# Exploring a nanobody interface with a DUF3617 family protein

The target is a DUF3617 family protein from unclassified Alphaproteobacteria, possibly just one domain of it.

Target sequence: MRTVFVLVSALLPSVSLADSVRHLSVPERFWGTWAPDTDLCRDHKAIFVVSAKGYVTSQASCTVQWVTETAGAGGSIYSAHMRCSNPDAPDEITEVNRVIVPNDRGELSAGPDFGQLKSYRRCPAN

Starting nanobody, numbered sequentially along the chain: QVQLVESGGGSVQAGGSLRLSCVASGDASIIKEVGWFRQAPGKEREGVAALFIGIDVTYYADSVKGRFTVSLDNAKNTVYLQMNSLKPEDTALYYCAAMRFRRPYDFDEKDYKYWGQGTQVTVSA

In silico complex, binder last:
Amino acid sequence: MRTVFVLVSALLPSVSLADSVRHLSVPERFWGTWAPDTDLCRDHKAIFVVSAKGYVTSQASCTVQWVTETAGAGGSIYSAHMRCSNPDAPDEITEVNRVIVPNDRGELSAGPDFGQLKSYRRCPAN
Amino acid sequence: QVQLVESGGGSVQAGGSLRLSCVASGDASIIKEVGWFRQAPGKEREGVAALFIGIDVTYYADSVKGRFTVSLDNAKNTVYLQMNSLKPEDTALYYCAAMRFRRPYDFDEKDYKYWGQGTQVTVSA
């Protein structure tokens, strides 16, 4: 009696990188000053500043290395890869990712991952 | 350590222009923000303008917005303050200062660890 072992190699689908675009700087649509509410736009502790290479809050000073744009159901999702320091230890650099999801009302949602997004409004230019 | 030296101060009539320079020497690579401060006689020192090094962001006090411009020449380790449409109330001792961090739109002097000696600007009516 010959037992035939059939090895079923489960071909794990090669997880290709999803269709994505790498930006070497923050897209211009995000540049500006942002706050949780527009009446906080003069509160230095509540605002953050976004530029081509910068993402700066009162608690973290970040230089943006690249931004990955990925298609999502409601539009593009952005992931900013950054090198950050904090005021208590300015020589300690950490690598940080931040998810950014824009909407068509000039607002954005941002957070450490897609499950922890908070809403922000653009502050008036000045 | 970092050393900061201001220059370019002087006397001008109202409506005139001056450009101040702040030259950084020593370990200038650790500097992430440079600010300009001024102190008029009998007044507290106040923030005027600031620049985030390496990420091209600037900000200004309301009293100088539209008249003053801060800029950087990386090759010379020099930050400039271009002052246009000068007024008598701009008369002050001007300081450049630097910190090893960046703070959005916050002229808190305690954050600035390195200071120049100052350069005098006098604007006559």

All structures and binding effects here are computed, not measured.

## 1. V57L, R102Q and D108E

This mutant is predicted to be a much weaker binder than the starting design. In CDR2, the longer L57 reaches target S51 as well as V49. In CDR3, Q102 keeps arginine's hydrogen bond to target S61 but leaves V56, while E108 only grazes target H44. Binder I55 also loses its backbone hydrogen bond to target S51, so the cost may extend beyond the replaced residues.

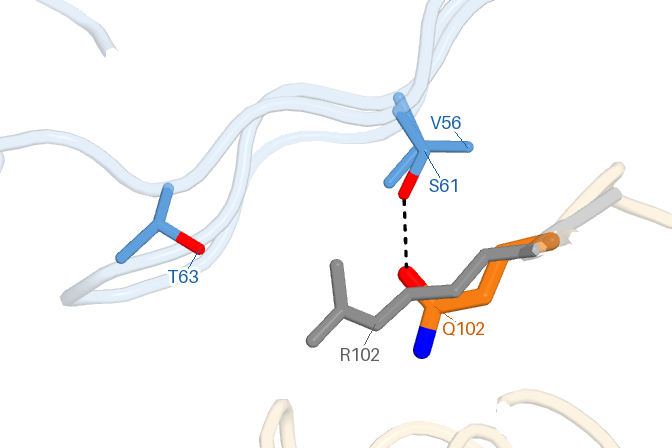
R102Q near target V56, S61 and T63, with the old side chain gray, the new one orange and target residues blue. Here and below, any dashes link polar atoms that lie close in one sampled model; some don't hold up in repeat predictions, and the text doesn't count them.

## 2. V57L and R102Q

For this pair, the modelled interface binds worse than that of the working design, still the starting sequence. Q102 again leaves target V56, and binder Y105 slips off target T33 and V49. The setback is smaller than before, suggesting that D108E adds a cost in this combination.

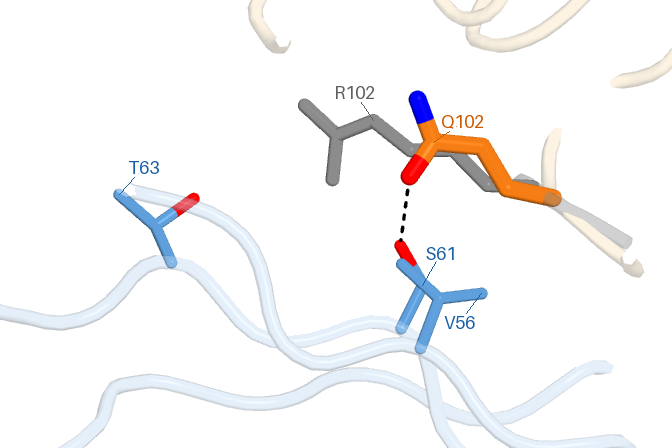
R102Q beside target V56, S61 and T63.

## 3. E33Q, R102Q and D108E

The model says these replacements weaken the interface. Binder position 33, in CDR1, makes no lasting target contact as either residue. Q102 holds target S61 without V56, and the bond from binder I55 to target S51 disappears again. These losses may matter, but no single replacement can be blamed.

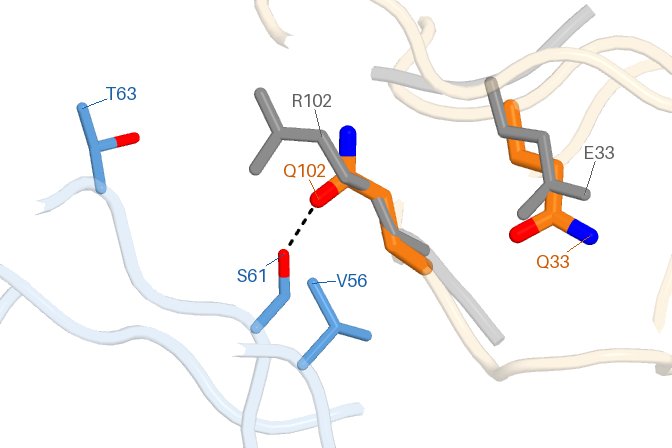
R102Q and E33Q, with target V56, S61 and T63.

## 4. F52Y, V57L and D108E

This mutant is expected to bind less tightly than the working design. In CDR2, F52 rests on target V56, whereas Y52 merely brushes V49. L57 adds target S51 and E108 meets H44, but these gains perhaps fail to offset the lost hydrophobic contact and binder R103's departure from target P87.

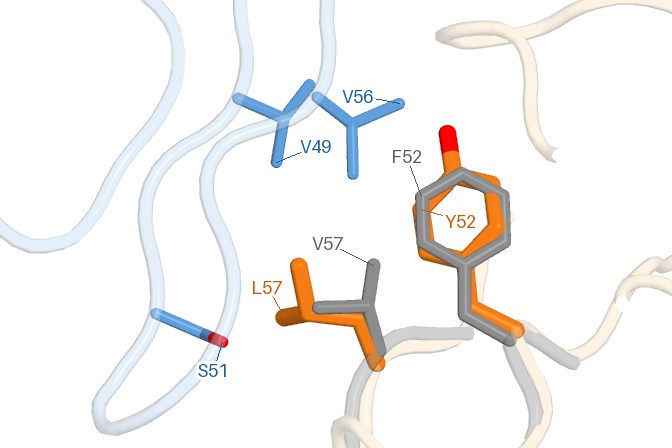
V57L and F52Y near target V49, S51 and V56.

## 5. F52Y and D106H

This mutant is a stronger predicted binder than the working design. This time Y52 stays against target V56. In CDR3, H106 gives up aspartate's contact with target H44, which binder Y105 now leans against, and binder P104 gains target F48. The loop may sit more comfortably, although contacts are lost elsewhere and neither replacement is isolated. Both enter the working design.

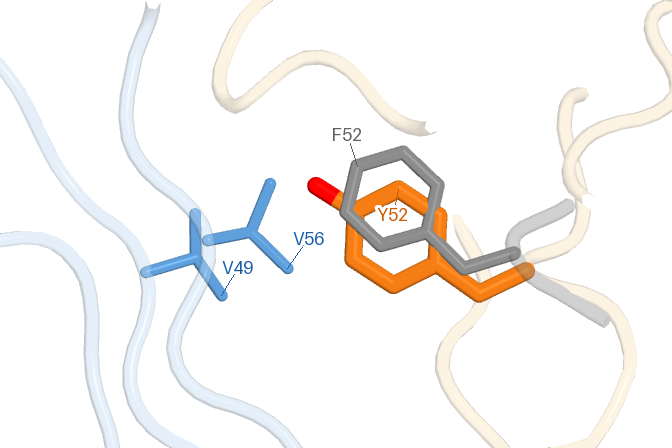
F52Y beside target V49 and V56.

## 6. Y59R, R102Q and D108E

With these replacements, the interface is computed to bind far worse. CDR2 position 59 trades a hydrogen bond and close contact with the target's terminal N126 for a hydrogen bond to its strand residue T33. Q102 retains both target V56 and S61, and E108 skims H44. These changes do not readily explain so large a drop.

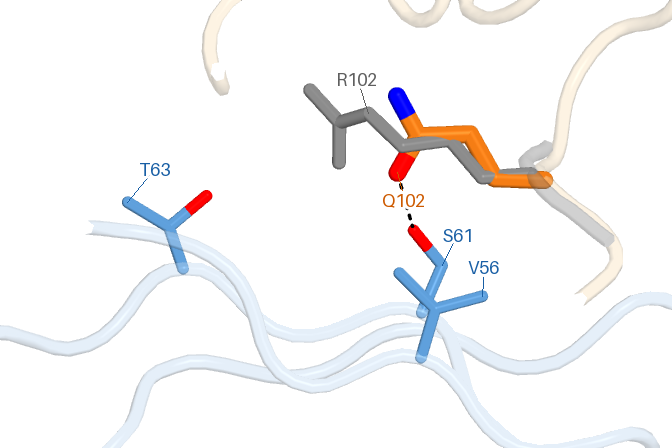
R102Q with target V56, S61 and T63.

## 7. F101L and R103D

The model indicates a greatly weakened interface. It cannot place this mutant reliably, so the new contacts are unknown. In the working design, CDR3 residue F101 lies against target P87 and R103 hydrogen-bonds to the backbone of target S58. Aspartate is shorter than arginine, oppositely charged and unable to donate a side-chain hydrogen bond, so it may suit this site poorly.

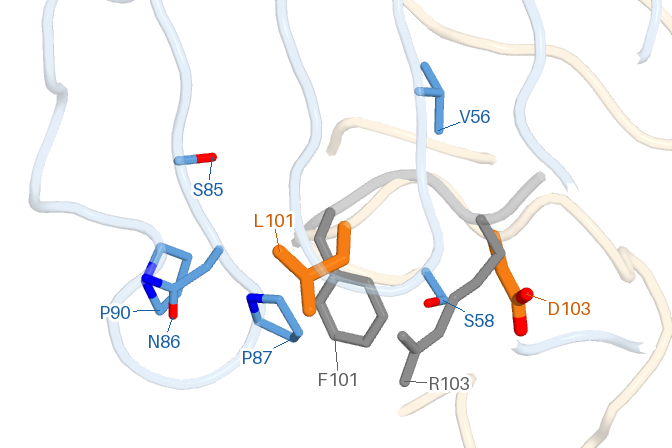
R103D and F101L overlaid on the working design's pose, near target S58, P87 and P90.

## 8. R102T and P104W

This mutant is expected to bind far less tightly, and its position on the target is again uncertain. Binder P104 normally nestles among target I47, F48, V56, T57 and S58. Tryptophan is much bulkier and lacks proline's backbone constraint, making it a plausible culprit, though R102T is not tested separately.

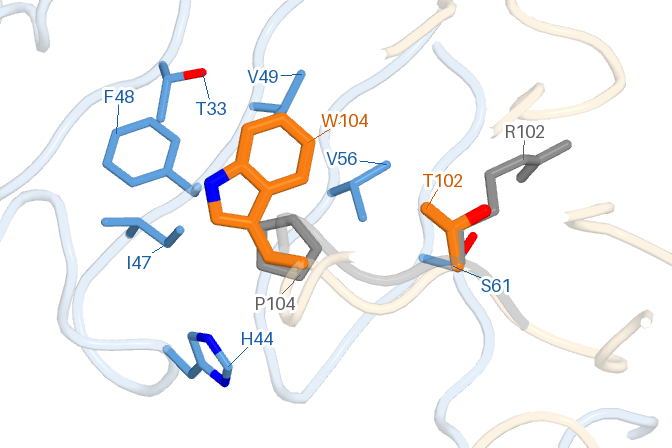
P104W and R102T overlaid on the working design's pose, near target I47, F48, V56 and S61.

## 9. I55F, F101V and R103Y

This mutant is about equal to the working design in predicted binding. In CDR2, F55 keeps target K53 and G54 and adds T63. V101 and Y103 both touch target P87, but binder positions 103 and 102 lose their hydrogen bonds to target S58 and S61. Added nonpolar contact may balance the polar losses. The replacements are not kept.

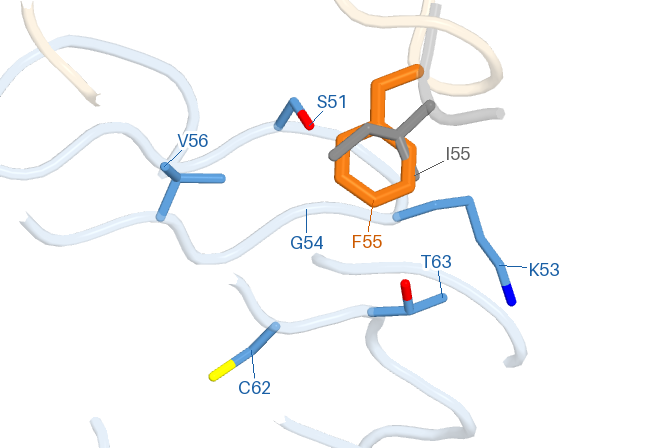
I55F among target K53, G54 and T63.

## 10. I55V and Y105N

Here the modelled interface binds far worse. V55 preserves contact with target K53 and G54 and even regains the backbone bond to S51. N105, however, hardly reaches target H44, and binder P104 loses target F48. Removing the aromatic ring that lies against H44 seems the likelier cause.

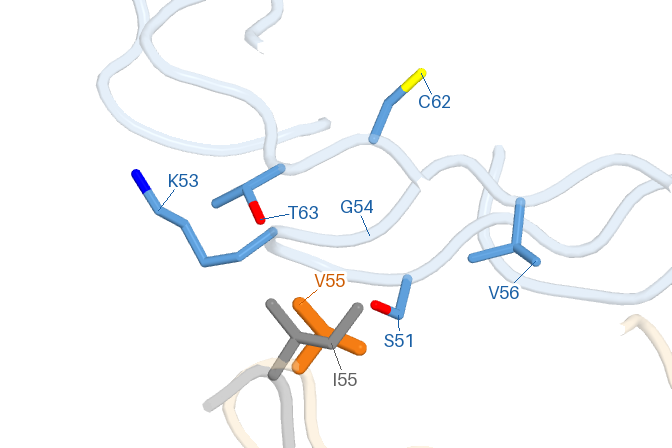
I55V near target S51, K53 and G54.

## 11. V57L, Y59R and R102Q

The model says this combination strengthens the interface. L57 covers target V49 and S51, where valine only skimmed S51, and binder I55 recovers its backbone bond to S51. R59 bonds to target T33, and Q102 keeps S61, though it and binder Y52 leave V56. Compared with mutant 6, this one has V57L instead of D108E, suggesting that the other two replacements depend on their company. All three join the working design.

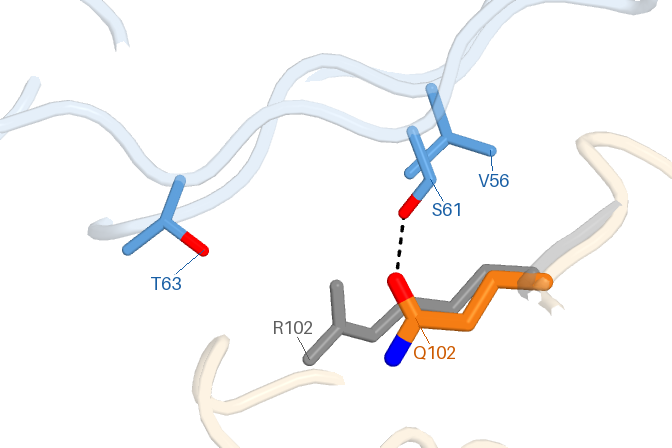
R102Q alongside target V56, S61 and T63.

## 12. D108E and E109A

This mutant is expected to bind about as tightly as the working design. The longer E108 makes fuller contact with target H44, while CDR3 position 109 stays clear of the target either way. An extra contact need not improve predicted binding, and neither replacement is retained.

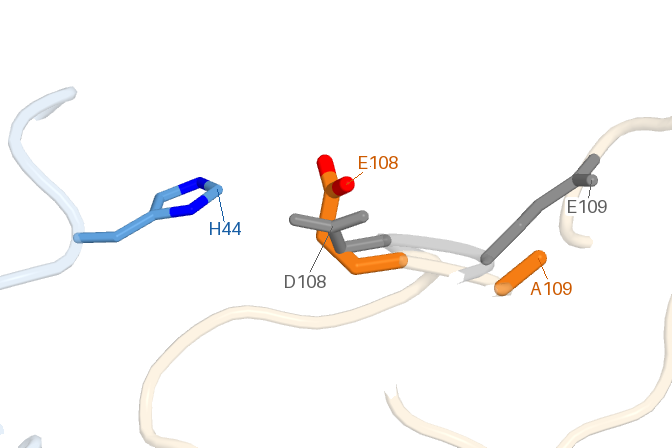
D108E and E109A, with target H44.

## 13. L57F and Q102A

This mutant is predicted to be a much weaker binder than the working design. F57 touches the same target residues as leucine, V49 and S51. A102 meets target V56, but its methyl group cannot replace glutamine's hydrogen bond to S61. That loss may contribute, as may a poorer fit of the rigid ring at 57.

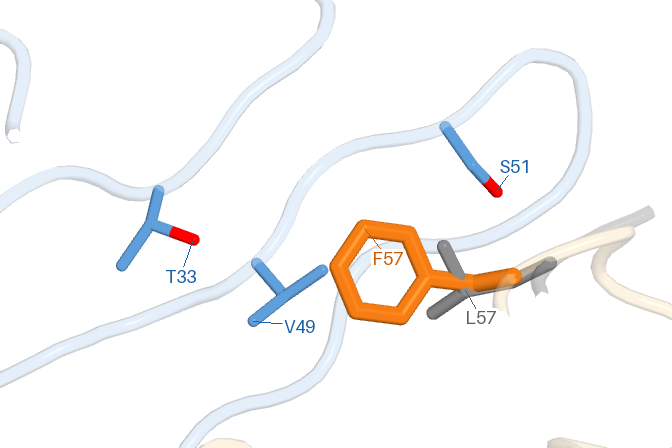
L57F near target T33, V49 and S51.

## 14. E33Q and E109A

For this pair, the computed interface binds better. Neither binder position has a persistent target contact before or after. Elsewhere, binder Q102 gains target V56 while binder P104 loses target F48. Removing two negative charges may act indirectly, but the contacts do not settle the reason. Both replacements are carried forward.

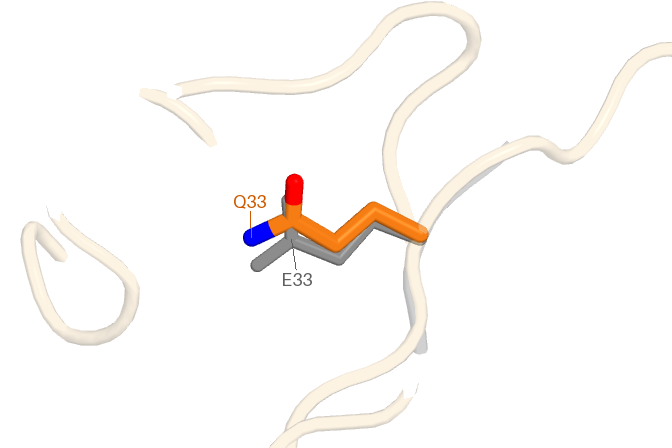
E33Q, with no target residue close enough to be drawn.

## 15. Y52F, L57V and Q102R

The model says that restoring these starting residues weakens the interface. F52 regains target V56, and R102 matches glutamine's contacts with V56 and S61. The shorter V57 loses target S51, however, and binder I55 and P104 lose target T63 and V56 respectively. This looser fit may explain the decline, and the working design stands.

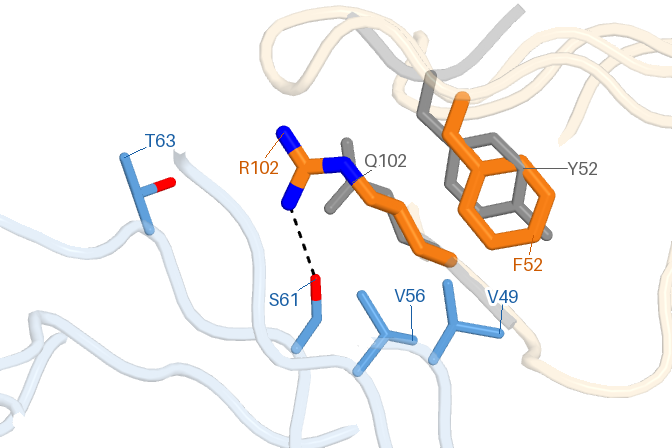
Q102R and Y52F near target V49, V56 and S61.

## 16. F101Y and Q102T

This mutant is expected to bind about as tightly as the working design. Y101 keeps the ring contact with target P87. T102 touches target V56 and bonds to S61 through both side chain and backbone, suggesting that a small polar residue can serve here. Neither replacement is adopted.

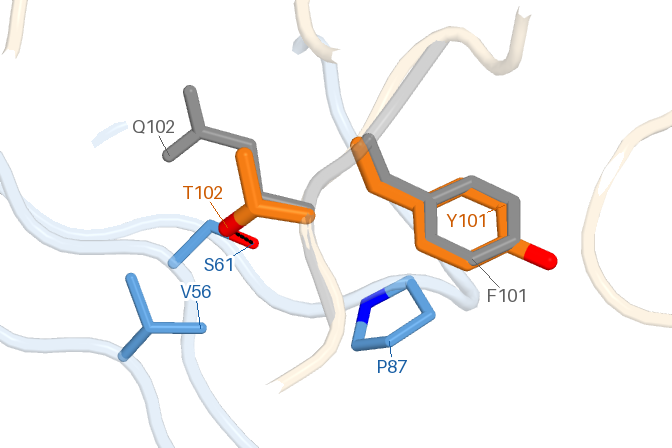
Q102T and F101Y beside target V56, S61 and P87.

## The final design

The best design is mutant 14, carrying E33Q, F52Y, V57L, Y59R, R102Q, D106H and E109A. Its predicted binding is far better than the start's, and its interface is modelled with confidence.

Final sequence: QVQLVESGGGSVQAGGSLRLSCVASGDASIIKQVGWFRQAPGKEREGVAALYIGIDLTRYADSVKGRFTVSLDNAKNTVYLQMNSLKPEDTALYYCAAMRFQRPYHFDAKDYKYWGQGTQVTVSA

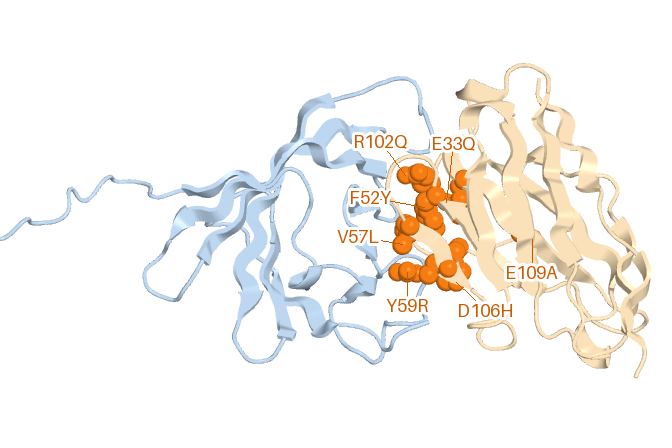
The final complex, with the target pale blue, the binder pale orange and side chains that differ from the start as orange spheres.

## What this target wants

The predictions favor an interface carried by CDR2 and CDR3, though no replacement was tested alone. In CDR2, they favor a hydrophobic residue at 55 against target K53 and G54, and leucine at 57 across V49 and S51. Alongside that leucine, arginine at 59 bonds to target T33. Framework K65 adds a bond to the backbone of target N126.

In CDR3, the favored arrangement keeps R100 in a salt bridge with target D91, a hydrophobic or aromatic residue at 101 against P87, and a polar residue at 102 bonding to S61. R103 bonds to the target's S58 backbone, though tyrosine is tolerated in one combination. Compact P104 fits among target I47, V56, T57 and S58, and aromatic Y105 lies against H44.

The predictions disfavor the combinations containing aspartate at binder position 103, tryptophan at 104, asparagine at 105, or phenylalanine at 57 with alanine at 102. Glutamate at 108 appears in no improved mutant. Because the same replacement can fare differently with different partners, each is best judged in the design that will carry it.